Minibinder mutations against an Aeromonas DUF5675 family protein

The target was a DUF5675 family protein from Aeromonas, or possibly one domain of it. Its site spanned several strands, their adjoining loops and a helix, and mixed aromatic side chains with charged ones. The binder was a helical miniprotein of 63 residues. All structures and binding outcomes below were computed, and none was measured.

Target sequence: MHFELKTHNIDGVGNFGSLFLDGELIARTCEREWLNNHPKKSCIPEGTYAMIPYESPSMGLCYALVNPELGVTLESAPGKRAHIVLQAGNFPVDVEGSIALGTTWHASSWGVKESRRAIFKFNEEFGLHKGLEHTLTITRLL

Starting binder: MTKAERVERLLAELREVIRQLRKSPDNEELFQELIAKIFSLIDKIDAISSKYSPVDRFFRRDR

The two are predicted to dock like this:
Amino acid sequence: MHFELKTHNIDGVGNFGSLFLDGELIARTCEREWLNNHPKKSCIPEGTYAMIPYESPSMGLCYALVNPELGVTLESAPGKRAHIVLQAGNFPVDVEGSIALGTTWHASSWGVKESRRAIFKFNEEFGLHKGLEHTLTITRLL
Amino acid sequence: MTKAERVERLLAELREVIRQLRKSPDNEELFQELIAKIFSLIDKIDAISSKYSPVDRFFRRDR
Repeated sequence: MHFELKTHNIDGVGNFGSLFLDGELIARTCEREWLNNHPKKSCIPEGTYAMIPYESPSMGLCYALVNPELGVTLESAPGKRAHIVLQAGNFPVDVEGSIALGTTWHASSWGVKESRRAIFKFNEEFGLHKGLEHTLTITRLL
Repeated sequence: MTKAERVERLLAELREVIRQLRKSPDNEELFQELIAKIFSLIDKIDAISSKYSPVDRFFRRDR
């Protein structure tokens, strides 16, 4: 499947987006702000990524995002971002450049809600444990 | 008005609300109001790009 993520970056705060499949809204997202792809501080660049099943040492089985031409690799390498995944988290501080999924916007803070429920349903629906691979195109509007 | 023109108008409004937020960093009541406005504008922009959204069914409890 080919997913589209449309984000809106708010300098000093974070990067907030909507995840689409075939024009249909799947989830809201929360990332670190754009800081020139700096490891752990920045969201990842706009572009198209492979979304692949990955066994994270810290989180277990998850979806990783990979595009070596954009400096995002599966495993660590000098000058590259690694271990960028779809994960649980409600606020930008909860992720180190990865993408947190939520069901809705947080009621009173910069973030999303029900992230554990959102990531669990995403992974089940789109076949993480079946080894299914997808693509993700990120567009930043703001 | 086209979809593109509607999106650009909403983006301009979004930029203005962010600018207002930055001008009054110590006003907590305004801060909360502007955060809600920003997320509302984001939702409006994203809805223009959506034909039909089963997300409401995907996460709804009353299903």

Each variant was made from, and compared with, the best design up to that point, called the parent sequence. All mutations were in the binder.

1. Under Phe39Pro + Arg60Lys, predicted binding was worse. Phe39, in helix 2, had rested against target Phe16, Trp105 and Trp110, while Arg60, in helix 3, only grazed target Arg117. The variant could not be placed reliably on the target. Proline removes the aromatic ring and disrupts helices, making it the likelier cause, but the mutations were not separated. Neither was kept.

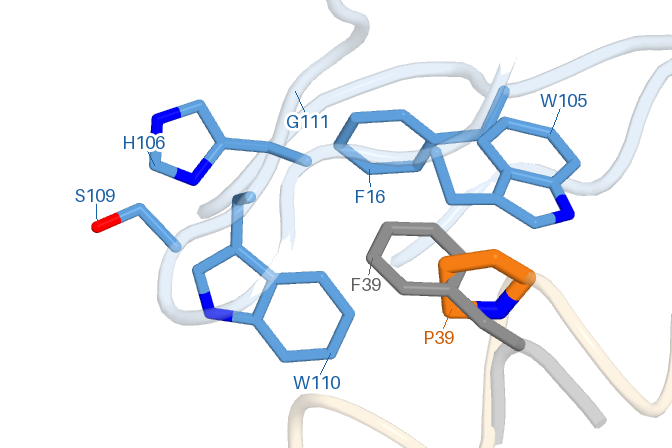
Phe39Pro laid onto the parent's pose near target Phe16, Trp105 and Trp110, with the old side chain gray, the new one orange and target residues blue. In every panel, a dashed line is a polar contact in that particular model; the text follows the consensus of the predictions, so the two can differ.

2. The expected effect of Ile35Arg + Arg63Gln on affinity was beneficial. In helix 2, Ile35 had touched only target Trp110. Arginine kept that contact, lay along target Ser108 and Ser109, and hydrogen-bonded to the backbone of target His106, Ala107 and Ser109. At the binder's C-terminus, glutamine removed a positive charge near target Lys121 and made no lasting contact. Binder Tyr52 also met target Phe20 and Leu25. Both the new bonds and reduced repulsion may have helped. This variant became the parent sequence.

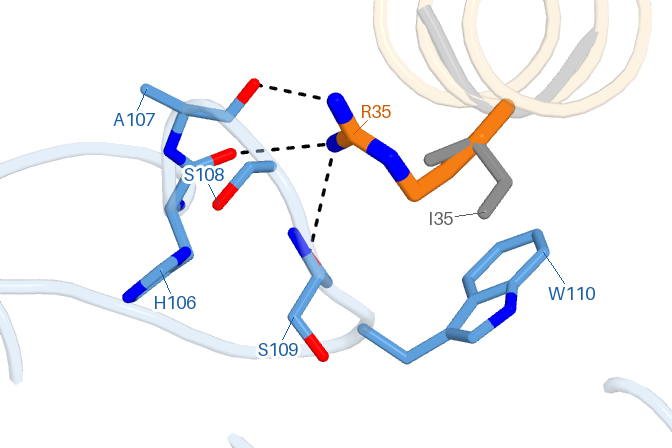
Ile35Arg beside target His106 through Trp110.

3. Ile42Ser was flagged for a large predicted affinity loss. Ile42, in helix 2, had nestled against target His8 and Trp105, and with serine no dependable binding arrangement emerged. A small polar side chain probably left those rings poorly covered. The parent sequence stood.

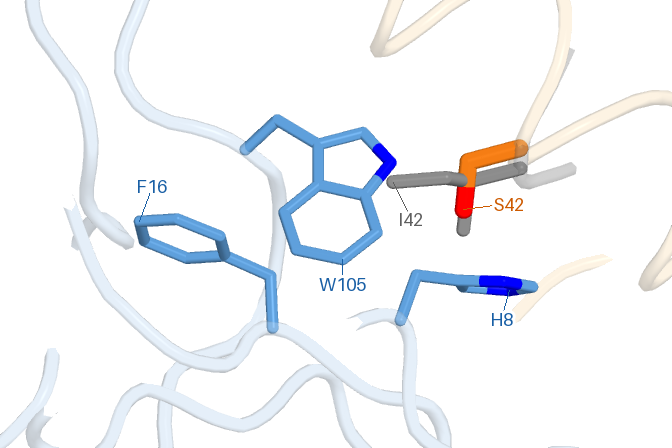
Ile42Ser with target His8, Phe16 and Trp105.

4. As for Phe39Met, modelled binding was essentially unaffected. Methionine retained contact with target Trp105 and Trp110 but not Phe16, and binder Tyr52 shifted from target Phe20 and Leu25 to Asp22. A flexible hydrophobic chain apparently could stand in for the ring. It was not adopted.

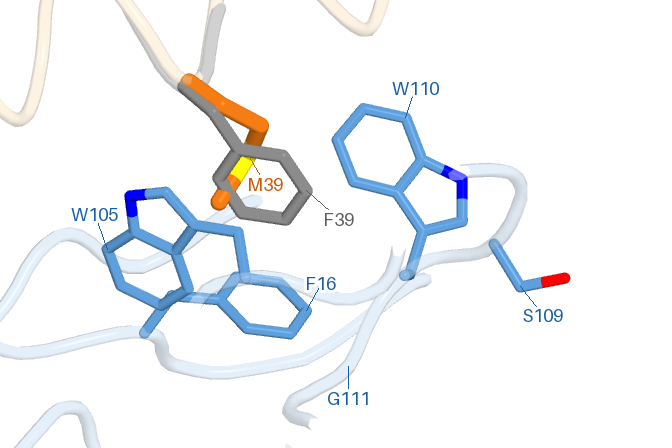
Phe39Met with target Phe16, Trp105 and Trp110.

5. Incorporating Arg35Lys was predicted to reduce affinity. Lysine preserved the charge, the contact with target Ser108 through Trp110, and the backbone hydrogen bonds to target His106 and Ala107, but missed the bond to Ser109. Arginine's broad, flat guanidinium group may fit this loop better than a compact amine. Arg35 stayed.

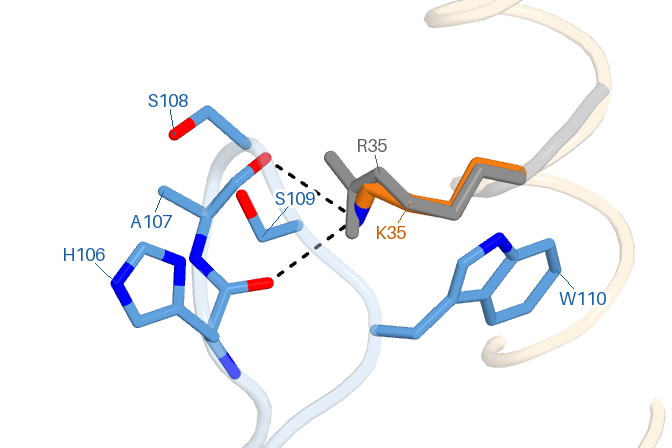
Arg35Lys beside target His106 through Trp110.

6. Under Arg35Met, computed binding was worse. Methionine still lay along target Ser108 through Trp110 but formed none of arginine's hydrogen bonds, suggesting that length alone was insufficient. Binder Arg22 also lost its bond to the backbone of target Asp11, and binder Tyr52 left target Phe20 and Leu25. The variant was dropped.

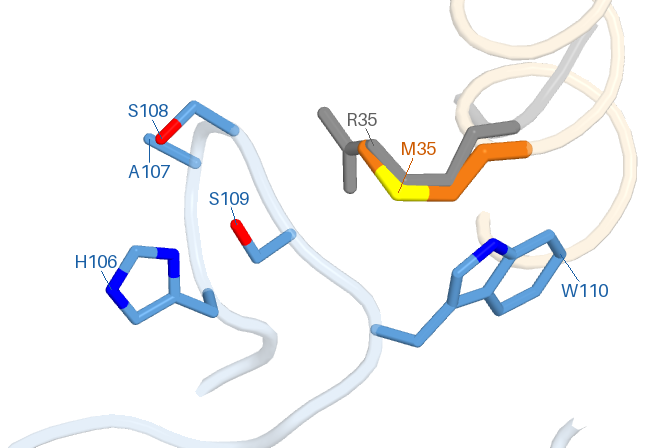
Arg35Met beside target His106 through Trp110.

7. The predicted effect of Gln32Asn + Ile42Leu on affinity was detrimental. Gln32, in helix 2, had touched target Ser108 and hydrogen-bonded to its backbone, while Ile42 met target His8 and Trp105. The variant's position on the target was uncertain, so neither the shorter amide nor leucine's different branching could be singled out. Both were discarded.

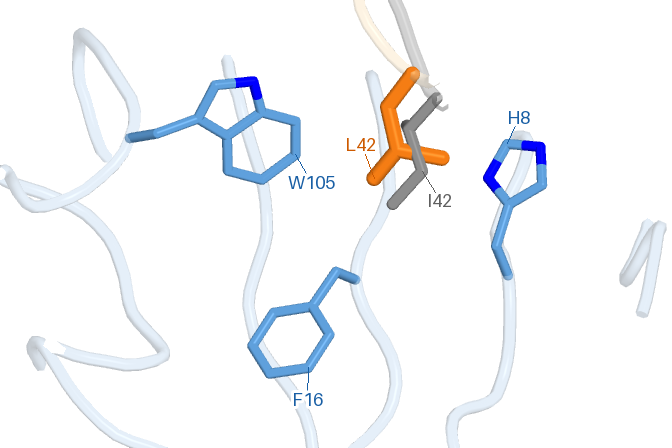
Ile42Leu with target His8, Phe16 and Trp105.

8. Phe39Met + Tyr52Ile was flagged as a likely neutral change in predicted affinity. Met39 again held target Trp105 and Trp110 without Phe16. In the loop after helix 2, Tyr52 had leaned on target Phe20 and Leu25, whereas isoleucine merely brushed target Gly23. Since Phe39Met alone had been neutral, the tyrosine contacts seemed dispensable. The parent sequence was unchanged.

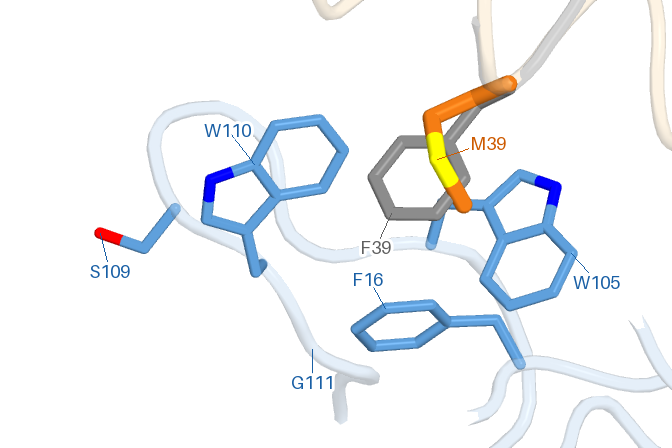
Phe39Met among target Phe16, Trp105 and Trp110.

9. With Arg35Val, modelled binding suffered, and the binder had no well-defined placement. Valine is short, favors helices less than arginine and has no side-chain donors, so it presumably could not replace the bonds to the target's His106 through Ser109 backbone. Arg35 was retained.

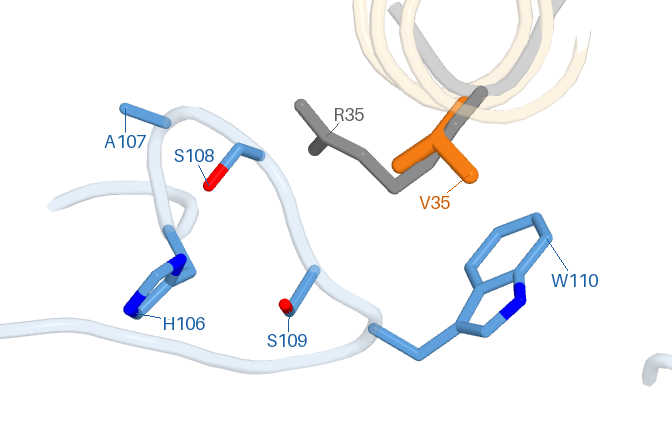
Arg35Val beside target His106 through Trp110.

10. Incorporating Ser49Leu was expected to boost affinity. At the end of helix 2, serine had only skimmed target Lys6 and Leu141 in the parent. Leucine settled against Lys6, probably burying the hydrocarbon part of that side chain. Binder Leu14, Phe31 and Ile38 gained contacts with target His8, Trp110 and Ile10, respectively. These changes apparently outweighed the loss of backbone bonds from binder Arg22 to target Asp11 and binder Arg35 to target Ser109, and of binder Ile45's contact with target His8. This variant became the parent sequence.

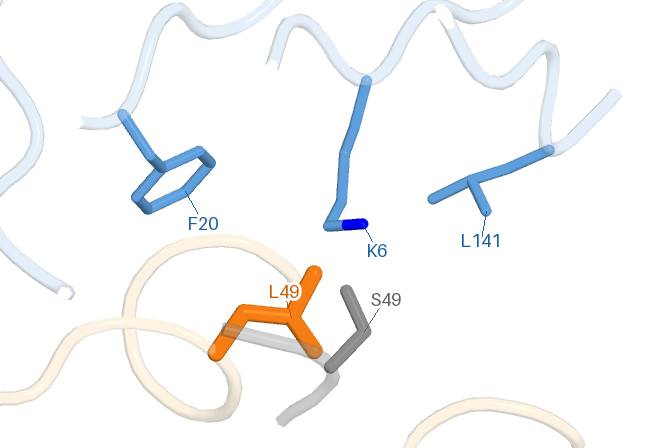
Ser49Leu with target Lys6, Phe20 and Leu141.

11. Under Arg22His + Phe31Leu, predicted binding was better. In helix 1, Arg22's salt bridge to target Asp11 gave way to a hydrogen bond from histidine to that residue's backbone. In helix 2, Phe31 had touched target Trp110, while leucine had no persistent partner. These contacts did not explain the gain, and neither mutation was tested alone. Both were carried forward.

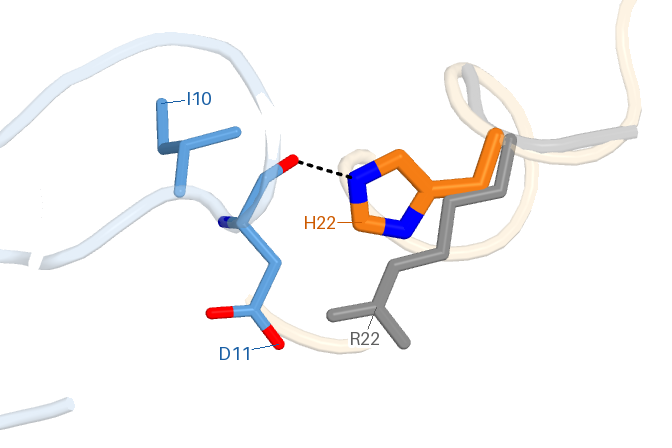
Arg22His with target Ile10 and Asp11.

12. Asn27Asp + Asp43Asn had no appreciable effect on expected affinity. Position 27, in a binder loop, stayed clear of the target. In helix 2, Asn43 replaced the salt bridge to target Arg28 with a hydrogen bond and kept the bond to target Trp105. Binder Lys51 lost touch with target Asp22. Hydrogen bonding without charge seemed adequate at position 43. Neither mutation was kept.

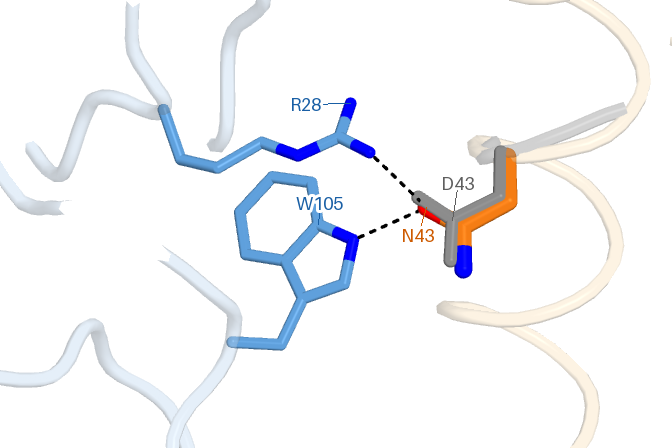
Asp43Asn with target Arg28 and Trp105.

13. Ala36Arg was flagged as making little difference to predicted affinity. Although in helix 2, neither side chain engaged the target consistently. Binder Asp62 lost its salt bridge to target Lys121 at no evident cost. The parent sequence stood.

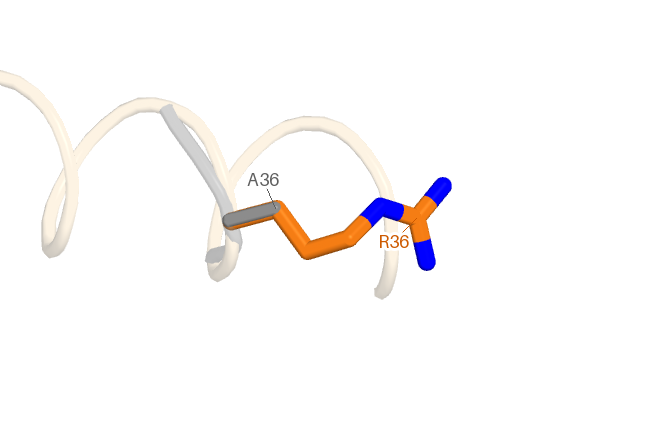
Ala36Arg, with no target residue near enough to be drawn.

14. As for Ser50Ala, computed binding was about the same. This loop serine had hydrogen-bonded to the backbone of target Gly23, whereas alanine only lightly touched target Phe20, Gly23 and Leu25. Binder Val55 gained contact with target Ile26 and Ala27, so the bond was perhaps minor or compensated. Ser50 stayed.

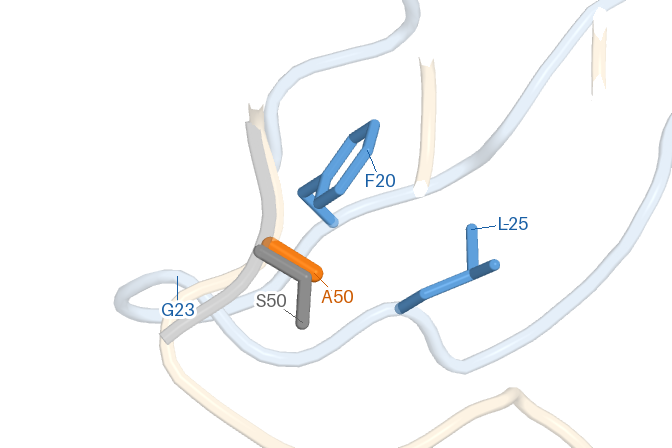
Ser50Ala with target Phe20, Gly23 and Leu25.

15. Incorporating Ile42Ala was predicted to reduce affinity sharply. Alanine scarcely reached target His8 and Trp105, and a new salt bridge from binder Asp46 to target Arg28 did not make up for it. Together with the serine result, this pointed to lost bulk rather than polarity alone. Ile42 was retained.

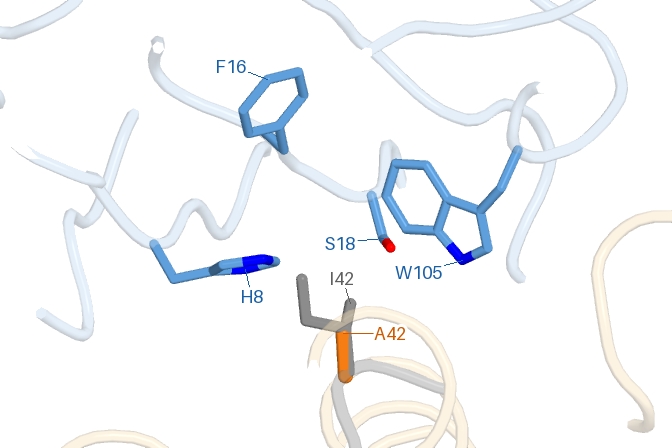
Ile42Ala with target His8, Phe16, Ser18 and Trp105.

16. Under Gln32Phe + Ile42Leu, modelled binding was worse. Phe32 lay against target Ser108, which glutamine had only grazed in this parent, and Leu42 still met target His8 and Trp105. Binder Lys51 lost contact with target Asp22. Leucine's presence in variant 7 as well hinted at a poorer shape fit, but position 32 had changed both times. The variant was dropped.

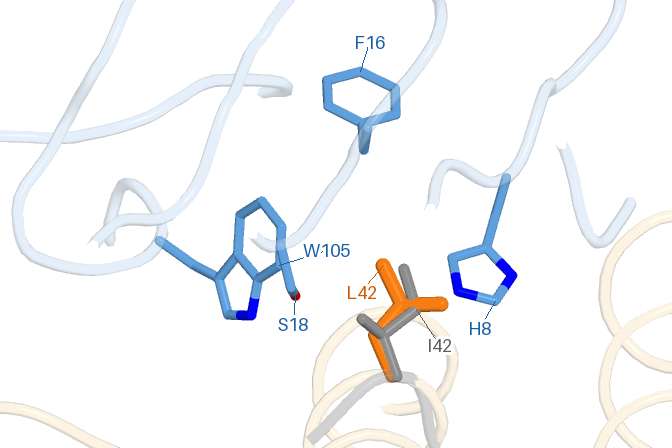
Ile42Leu with target His8, Phe16, Ser18 and Trp105.

17. The expected effect of Arg15Leu + Arg35Tyr on affinity was strongly detrimental. Leu15, in helix 1, touched target Leu142 as arginine had. Tyr35 lay along target Ala107 through Trp110, hydrogen-bonding to the backbone of His106 and Ser109 instead of Ala107. Binder Asp46 gained a salt bridge to target Arg28. The contacts did not account for the drop, though each mutation removed a positive charge. Neither was kept.

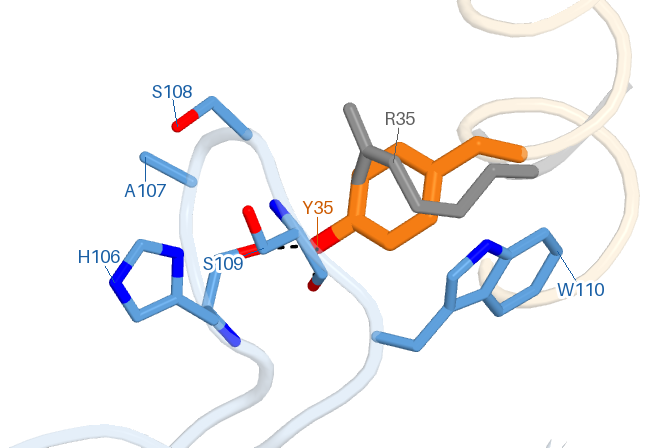
Arg35Tyr beside target His106 through Trp110.

18. Leu21Thr was flagged for a predicted affinity loss. Leu21, in helix 1, had rested on target Trp110, but the shorter, more polar threonine made no steady contact. Binder Asp62 gained contact with target Lys121, which apparently did not offset the reduced cover of the tryptophan. Leu21 stayed.

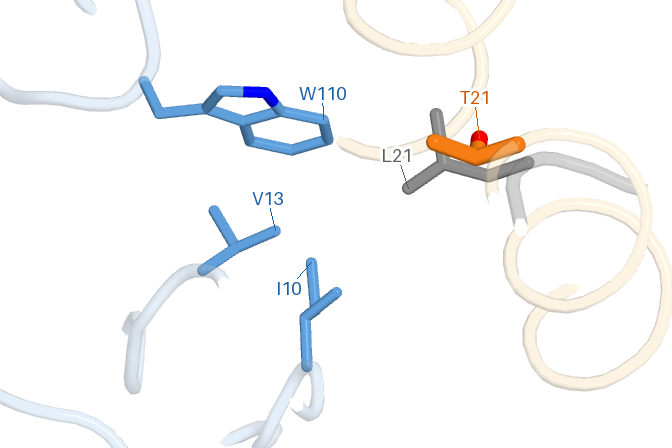
Leu21Thr with target Ile10, Val13 and Trp110.

The best design was variant 11, carrying Arg22His + Phe31Leu + Ile35Arg + Ser49Leu + Arg63Gln. It was predicted to bind far better than the starting binder, with a confidently modelled interface.

Final binder: MTKAERVERLLAELREVIRQLHKSPDNEELLQELRAKIFSLIDKIDAILSKYSPVDRFFRRDQ

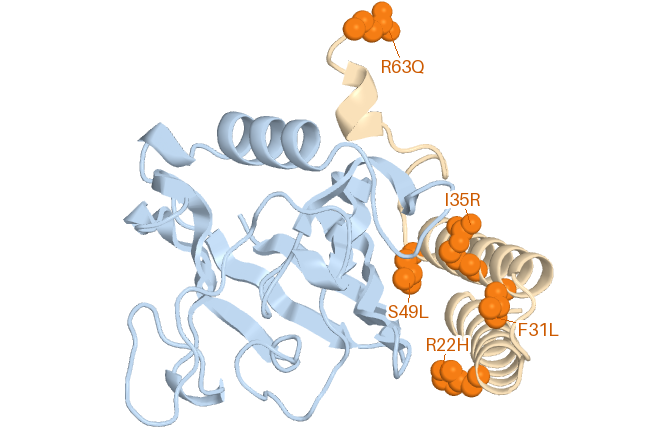
The final complex, with the target pale blue, the binder pale orange and side chains differing from the start as orange spheres.

The predictions favored hydrophobic cover of the target's aromatic patch: binder Ile42 against target His8 and Trp105, phenylalanine or methionine at binder position 39 against target Trp105 and Trp110, and binder Leu21 against target Trp110. They preferred arginine at binder position 35, reaching the backbone around target Ala107, and leucine at position 49, against target Lys6 and Phe20. Binder position 43 accepted aspartate or asparagine toward target Arg28 and Trp105, while positions 36, 50 and 52 tolerated the changes tried. Binder His22, Leu31 and Gln63 arrived in paired mutations, so their individual value remained unknown. Binder Phe58 and Phe59 lay against the target helix around Lys121 but were never varied. The predictions argued against small residues at binder position 42, threonine at 21, and lysine, methionine or valine at 35. Proline at 39, tyrosine at 35 and leucine at 42 were also suspect, though each was seen only alongside another mutation.